The target is a DUF1659 domain-containing protein from Clostridia.

Target sequence: MAVTESSKVSVLRLKFAVGETSGGDIKYKRKDIKNVKADATKEDVYAVGKALSDLLETKADVIAKVDEADLEKSM

Starting antibody Fv, with heavy chain (HC) and light chain (LC) each numbered sequentially: VH: EVKLVESGGGLVKPGGSLKLSCAASGFTISSSIISWVRQTPEKRLEWVATIFPKGGLIYSLDSVKGRFTFFRDNARNTLYLQMSSLRSEDTAMYFCSRSRRGSPKSYWGQGTLVTVSS VL: DVLMTQTPLSLPVGLGDQASISCRSSQSVADWDGTNFLEWYLQKPGQSPKLLIYKASNRASGVPDRFSGSGSGTDFTLKISRVEAEDLGVYYCFQDLYQSSTFGGGTKLEIK

Backbone model:
Amino acid sequence: MAVTESSKVSVLRLKFAVGETSGGDIKYKRKDIKNVKADATKEDVYAVGKALSDLLETKADVIAKVDEADLEKSM
Amino acid sequence: EVKLVESGGGLVKPGGSLKLSCAASGFTISSSIISWVRQTPEKRLEWVATIFPKGGLIYSLDSVKGRFTFFRDNARNTLYLQMSSLRSEDTAMYFCSRSRRGSPKSYWGQGTLVTVSS
Amino acid sequence: DVLMTQTPLSLPVGLGDQASISCRSSQSVADWDGTNFLEWYLQKPGQSPKLLIYKASNRASGVPDRFSGSGSGTDFTLKISRVEAEDLGVYYCFQDLYQSSTFGGGTKLEIK
């Protein structure tokens, strides 16, 4: 009864500073670019994120890759 | 109390270099968004750069890219602006600011004067 | 860069009068959610700029309610309902949406 990953998805996330919380932390808004291949390198995802930020001419604070998978039992 | 103090301004010839400091107290500069804004002798305000925290992104005027560099010294709670290849149009009062877009609060230093003159 | 055009350049007023300052941007300063990243600053002589309005219409901490901001997209207005002596100085609009942030050229509020 092994546990396997399925439904792997990856997202390129741009985070934009838009204020601060009551505790003084930076408050972020985000824009996600879906359908990034899960095996894309962090270098390639970052380069795409930077290029998109430059094309949008906006200030992105953070460029992130977010990976998600379901955990399933298998026979 | 949140406080910012700029220093390092002075008189320099065109082509020269100068290092400005933005010393912070009452908050941790390494986790903060810091901007540099300059005010020309004609009293026009010009945004120069925004530096995001932790090894984050840096945005600056095209006219200063390659000439102005920024780095943080967390031990001294200070952000530095290293200016090189200075031009007469860089003459201004330089302010550092702790401001986040969309925030109800904005903190500014009193400025440091940079004069670039032959 | 986004050009920010303020009018008028100089605004003489009497104390107690209303004042209205216009700021126009060459591109929309609204993000994808419609939030306008437009700020207003006041700089009094010998002082650093002080934030009055953020997100086009929200008063910054400690700013009296006689100051109000309005507008969206490319057209913005700062209104002062009853001008006081402490309101005199230079007002700047500022956009902080794009990678290059830009100030307007300033509007000097002065005694008529």

All structures and binding outcomes described here come from computation, and none has been measured experimentally.

Round 1 combines HC Y59W, R100V and R101E, and is predicted to diminish binding. In the starting design, HC Tyr59 rests on target Lys59 and Ala60, HC Arg100 forms a salt bridge with target Glu20, and HC Arg101 hydrogen bonds to the target backbone at Ala17, Gly19 and Lys59. The variant cannot be placed reliably on the target, and no single mutation can be blamed. The starting design remains the parent.

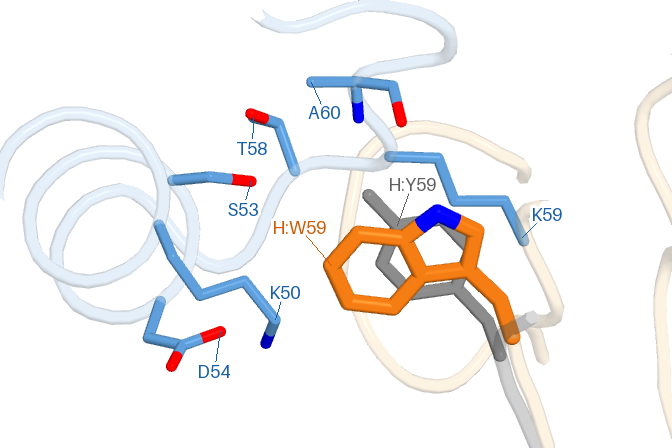
HC Y59W laid onto the parent's pose near target Ser53, Lys59 and Ala60, with the old side chain gray, the new one orange and target residues blue. These views use one predicted model apiece and draw its polar contacts as dashes; the text counts only contacts that most of the models share.

Round 2 makes HC R100I alone, which is predicted to boost binding. Arg100, in CDR-H3, pairs with target Glu20, hydrogen bonds to the backbone of Gly24 and lies against Ile26. Isoleucine gives up the polar interactions and packs against target Gly19, Glu20 and Ile26. A compact hydrophobic group seems to suit this patch better than a long charged one, perhaps because an exposed salt bridge must compete with water. This variant becomes the parent.

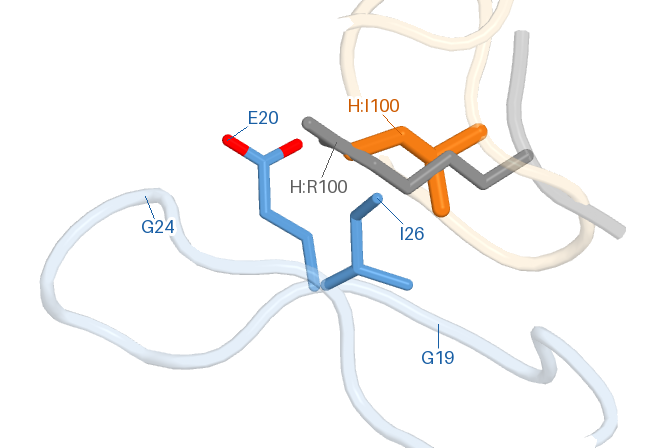
HC R100I with target Gly19, Glu20, Gly24 and Ile26.

In round 3, HC L57M, HC K105H and LC Q99R together are predicted to be advantageous. LC Gln99 hydrogen bonds to the target backbone at Ser53, Leu56, Glu57 and Thr58. Arginine keeps the Ser53 and Glu57 bonds, packs more broadly and adds a salt bridge to target Asp54. HC Met57 only grazes target Lys50, Ala60 and Ile63, where leucine packed, and HC His105 replaces a salt bridge to target Glu20 with a hydrogen bond. The arginine is a plausible source of the gain, but its effect is not isolated. All three mutations are carried forward.

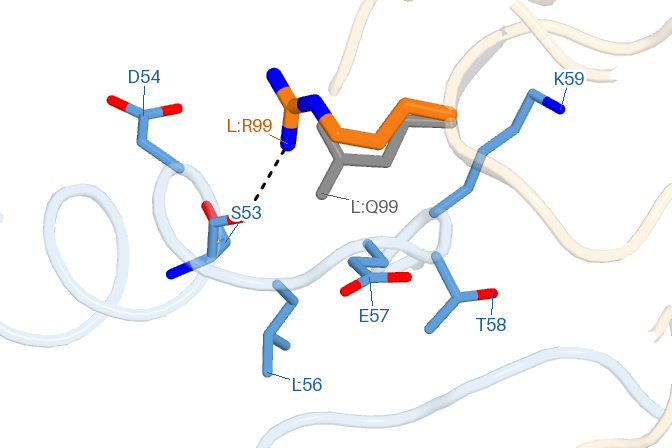
LC Q99R with target Ser53, Asp54, Leu56, Glu57 and Thr58.

HC I33A, in round 4, is predicted to be very damaging. Ile33 in CDR-H1 packs against target Ile26, whereas alanine makes no lasting contact. HC Ile100 also loses its packing on target Gly19. The two HC isoleucines probably form a small hydrophobic cluster with target Ile26 that a methyl group cannot complete. Ile33 stays.

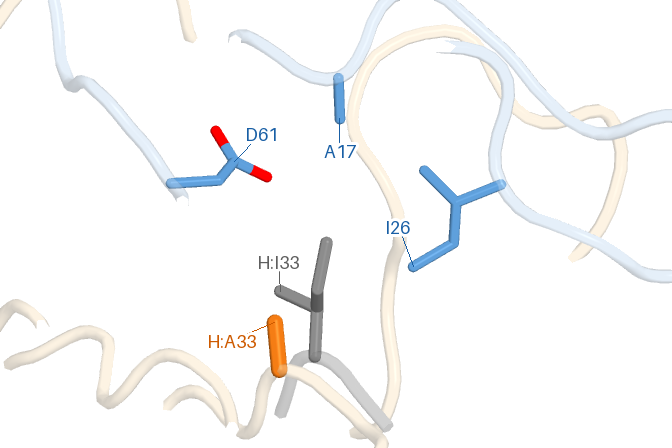
HC I33A with target Ala17, Ile26 and Asp61.

Round 5 tests LC R99H, and the change is predicted to be harmful. Histidine still hydrogen bonds to the target backbone and packs on Asp54, Glu57 and Thr58, but the salt bridge to Asp54 and the packing on Leu56 disappear. Arginine's reach and positive charge appear to suit this acidic stretch better than a shorter, mostly neutral ring. The parent keeps Arg99.

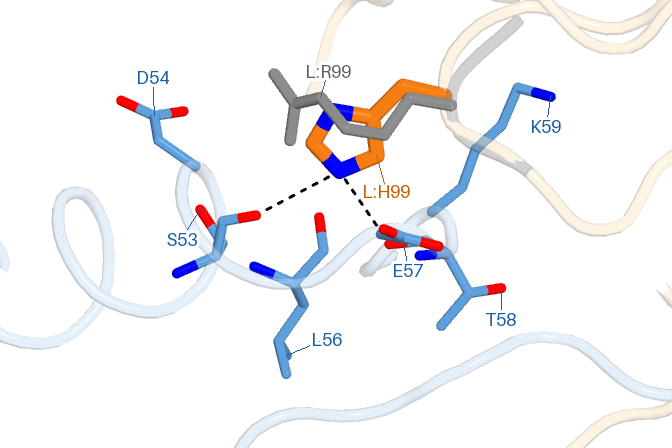
LC R99H with target Ser53, Asp54, Leu56, Glu57 and Thr58.

With HC F52K, round 6 is predicted to diminish binding. Phe52 in CDR-H2 lies against target Lys59 and Asp61. Lysine gains a salt bridge to Asp61 but no longer packs on target Lys59, and neither do HC Trp47 and Thr50. The new ion pair apparently cannot repay the loss of an aromatic wall beside the target lysine's hydrocarbon stem. Phe52 is retained.

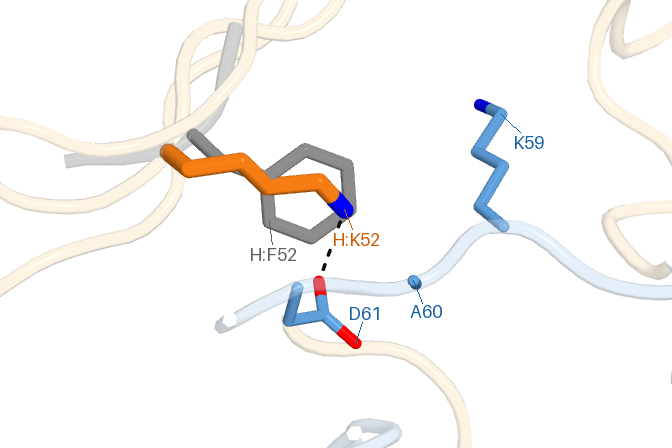
HC F52K with target Lys59, Ala60 and Asp61.

Round 7 brings together HC Y59F, R98Q and G102L, a set predicted to be strongly damaging. Phe59 packs on target Lys59 and Ala60 but lacks the hydroxyl that bonds tyrosine to the Ala60 backbone. Gln98 loses arginine's faint contact with target Gly24. Leu102 reaches target Ile26 and makes a backbone hydrogen bond with Glu20, while LC Lys55 loses its bond to the backbone of target Val18. The missing hydroxyl or a reshaped CDR-H3 could be responsible, and this round cannot separate them. None of the three is kept.

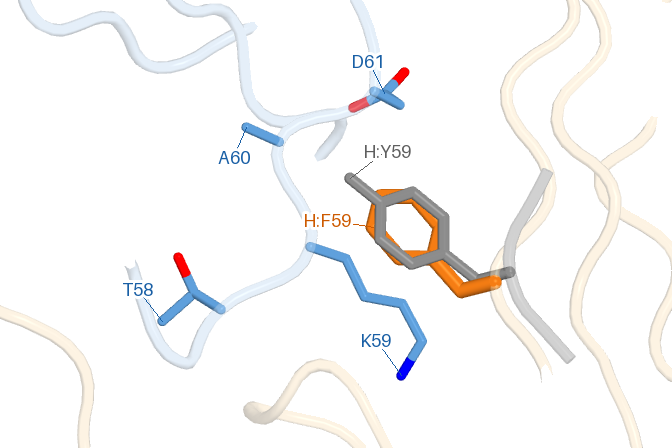
HC Y59F with target Thr58, Lys59, Ala60 and Asp61.

In round 8, HC M57P is predicted to diminish binding sharply. Methionine brushes target Lys50, Ser53, Ala60, Asp61 and Ile63, while proline brushes only Ala60 and Asp61. Such light contacts hardly explain so large a loss. Proline restricts the backbone and has no amide hydrogen, so it may distort CDR-H2. Met57 remains.

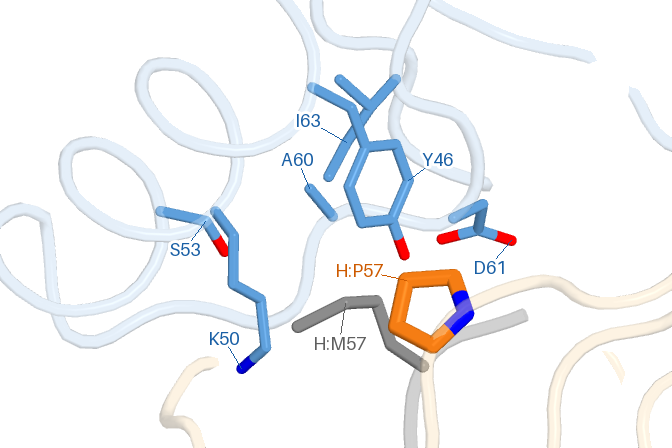
HC M57P with target Lys50, Ser53, Ala60, Asp61 and Ile63.

Round 9 introduces HC Y59G and is predicted to be very harmful. Both the tyrosine's packing on target Lys59 and its hydrogen bond to the Ala60 backbone vanish. HC Trp47, Thr50 and Phe52 also lose their hold on target Lys59, which suggests that the tyrosine helps organize the pocket around it. A new salt bridge from HC Arg101 to target Asp61 does not compensate, and the parent stands.

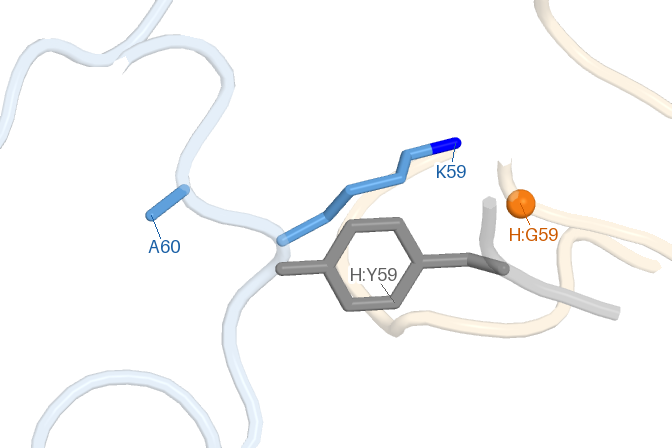
HC Y59G with target Lys59 and Ala60.

LC Y98W follows in round 10 and is predicted to be damaging. Like tyrosine, tryptophan at this CDR-L3 position packs on target Glu57 and hydrogen bonds to target Lys59 through its own backbone. A few contacts even appear elsewhere, including HC Ser103 against target Glu20, so the contacts do not account for the decline. Tyr98 is kept.

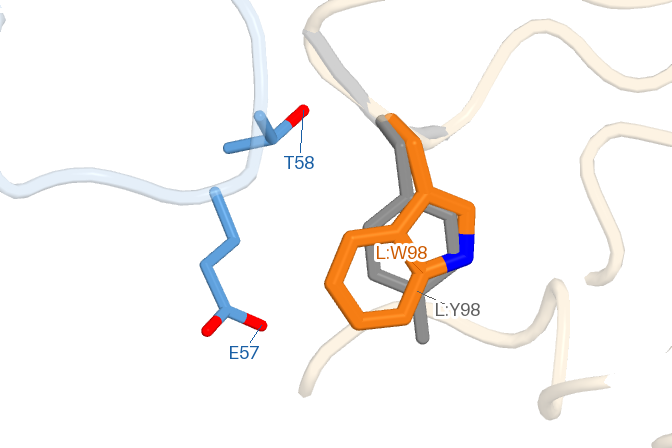
LC Y98W with target Glu57 and Thr58.

For round 11, HC M57Y, LC D96N and LC S100Y are jointly predicted to diminish binding greatly. HC Tyr57 packs on target Tyr46, Lys50, Ala60 and Ile63, more firmly than methionine does. However, LC Asn96 offers target Lys59 only a hydrogen bond where aspartate made a salt bridge, and LC Tyr100 loses serine's slight contact with it. HC Trp47 and Thr50 also come away from that lysine. Removing the counter-charge of an enclosed lysine is a likely cost, though it is not tested alone. The set is dropped.

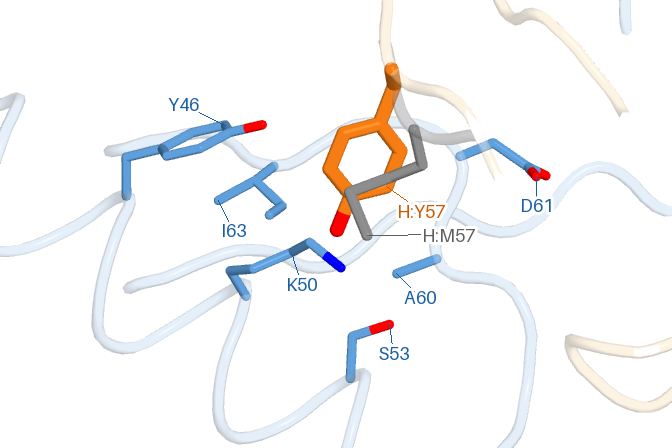
HC M57Y with target Tyr46, Lys50, Ala60 and Ile63.

Round 12 returns to HC Y59W, now on its own, and it is predicted to be highly damaging. Tryptophan preserves the packing on target Lys59 and the hydrogen bond to the Ala60 backbone, and also touches target Ser53. Nearby, HC Arg101 and LC Leu97 lose hydrogen bonds to target Thr58, and LC Arg99 loses its bond to the Ser53 backbone. The larger ring may keep its own contacts at its neighbors' expense. Tyr59 stays in place.

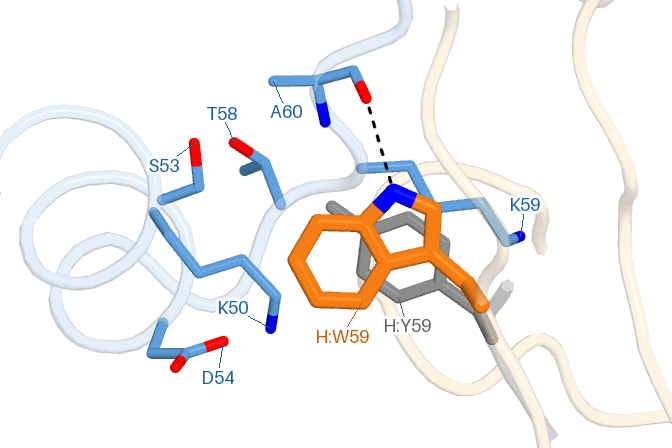
HC Y59W with target Ser53, Thr58, Lys59 and Ala60.

At the same position, round 13 tries HC Y59L, which is predicted to be harmful. Leucine still packs on target Lys59 but cannot hydrogen bond to the Ala60 backbone, and HC Trp47 and Thr50 lose contact with the lysine. The decline is smaller than with glycine or tryptophan. Taken together, the variants suggest that this site needs both a side chain of the right size and a hydrogen bond donor. Tyrosine supplies both and is retained.

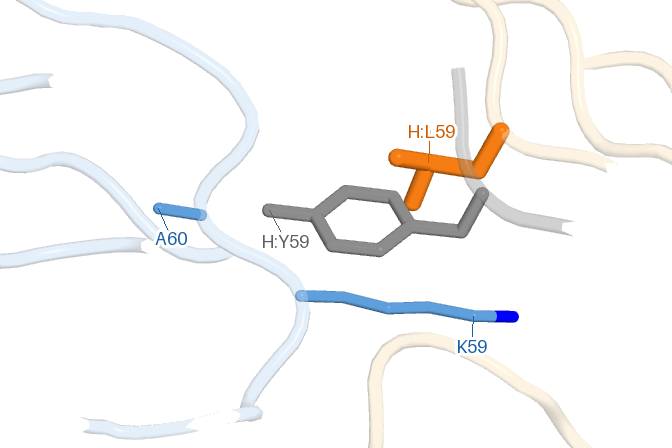
HC Y59L with target Lys59 and Ala60.

In round 14, LC S101R is predicted to diminish binding severely. The small CDR-L3 serine hydrogen bonds to target Lys59. With arginine there, no dependable model of the complex emerges, so its contacts are unknown. A bulky positive side chain would plausibly both crowd and repel the lysine. The parent is unchanged.

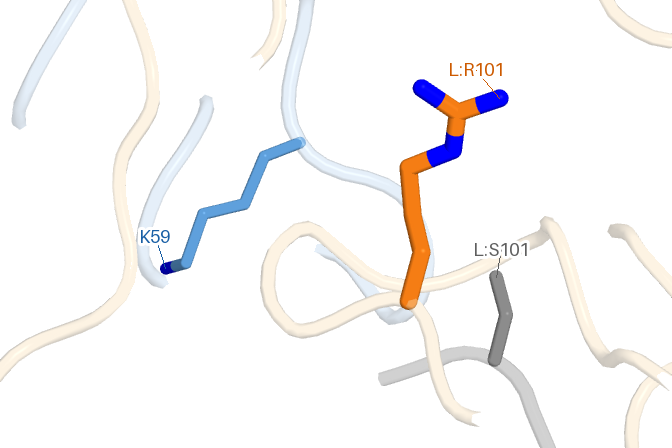
LC S101R with target Lys59.

Round 15 makes LC F37P, a mutation predicted to be very harmful. Phe37 in CDR-L1 covers target Val18, while proline makes no stable contact. LC Lys55 also loses its hydrogen bond to the Val18 backbone, and HC His105 its bond to target Glu20. Lost hydrophobic cover and a strained backbone may both contribute. Phe37 remains.

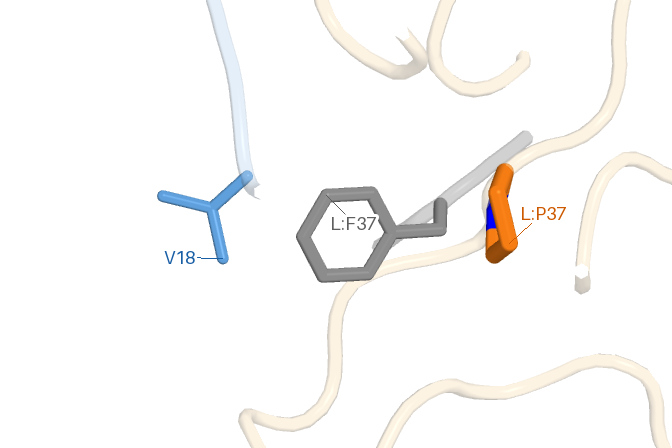
LC F37P with target Val18.

HC P53L, in round 16, is predicted to be helpful. Neither proline nor leucine at this CDR-H2 position makes steady contact with the target. With leucine, the backbone of HC Gly55 gains a hydrogen bond to target Tyr46, although HC Lys54 comes near the like-charged target Lys15 and HC His105 loses its bond to target Glu20. The benefit is probably indirect, with the loop settling differently once the proline is gone. The mutation is carried forward.

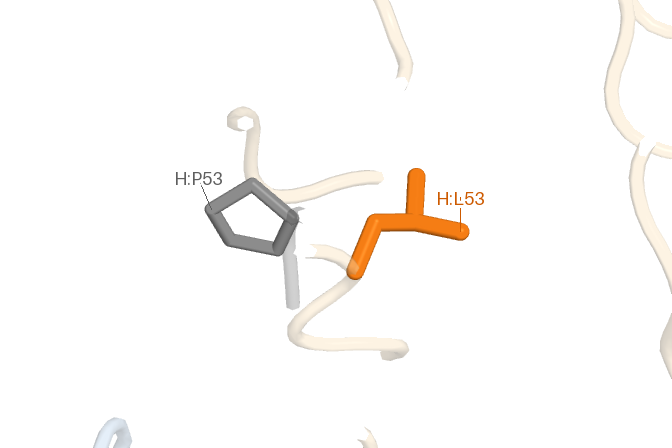
HC P53L, with no target residue close enough to be drawn.

The best design overall carries HC P53L, L57M, R100I and K105H with LC Q99R. It is predicted to bind far better than the starting Fv, and its modelled interface is moderately confident.

Final sequences: VH: EVKLVESGGGLVKPGGSLKLSCAASGFTISSSIISWVRQTPEKRLEWVATIFLKGGMIYSLDSVKGRFTFFRDNARNTLYLQMSSLRSEDTAMYFCSRSIRGSPHSYWGQGTLVTVSS VL: DVLMTQTPLSLPVGLGDQASISCRSSQSVADWDGTNFLEWYLQKPGQSPKLLIYKASNRASGVPDRFSGSGSGTDFTLKISRVEAEDLGVYYCFQDLYRSSTFGGGTKLEIK

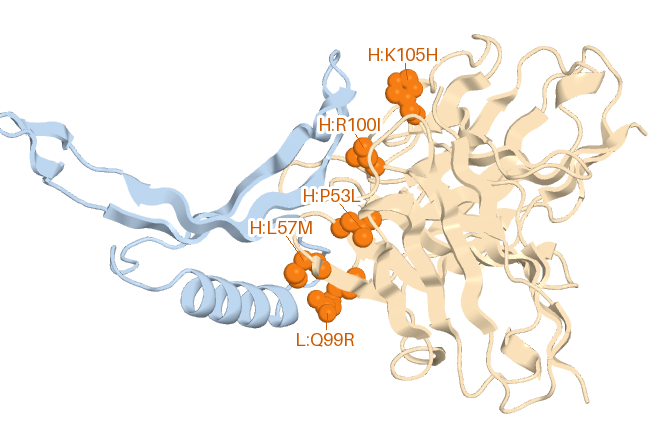
The whole final complex, with the target pale blue, the binder pale orange and side chains that differ from the start as orange spheres.

Against this target, the predictions favor a closely fitted pocket for target Lys59. HC Trp47, Thr50, Phe52 and Tyr59 supply packing, LC Asp96 a negative charge and LC Ser101 a small hydrogen bonding partner. Tyrosine fares best among the residues tried at HC 59, where it also bonds to the backbone of target Ala60.

On the target's strands, the models favor hydrophobic cover, with isoleucines at HC 33 and 100 against Ile26 and phenylalanine at LC 37 against Val18. Polar contacts also persist there: HC Arg101 bonds to the target backbone, and LC Asp31 and Asp33 pair with target Lys29 beside LC Trp32. Along target Ser53 to Thr58, the preference is for tyrosine at LC 98 and a long polar side chain, arginine, at LC 99, although its salt bridge to Asp54 is absent from the final model. In CDR-H2, leucine is preferred to proline at HC 53.

The predictions argue against adding positive charge beside target Lys59, trimming the hydrophobic anchors, enlarging HC Tyr59 or LC Tyr98 to tryptophan, and placing proline at HC 57 or LC 37. They also suggest that a new salt bridge is a poor trade when it costs existing packing.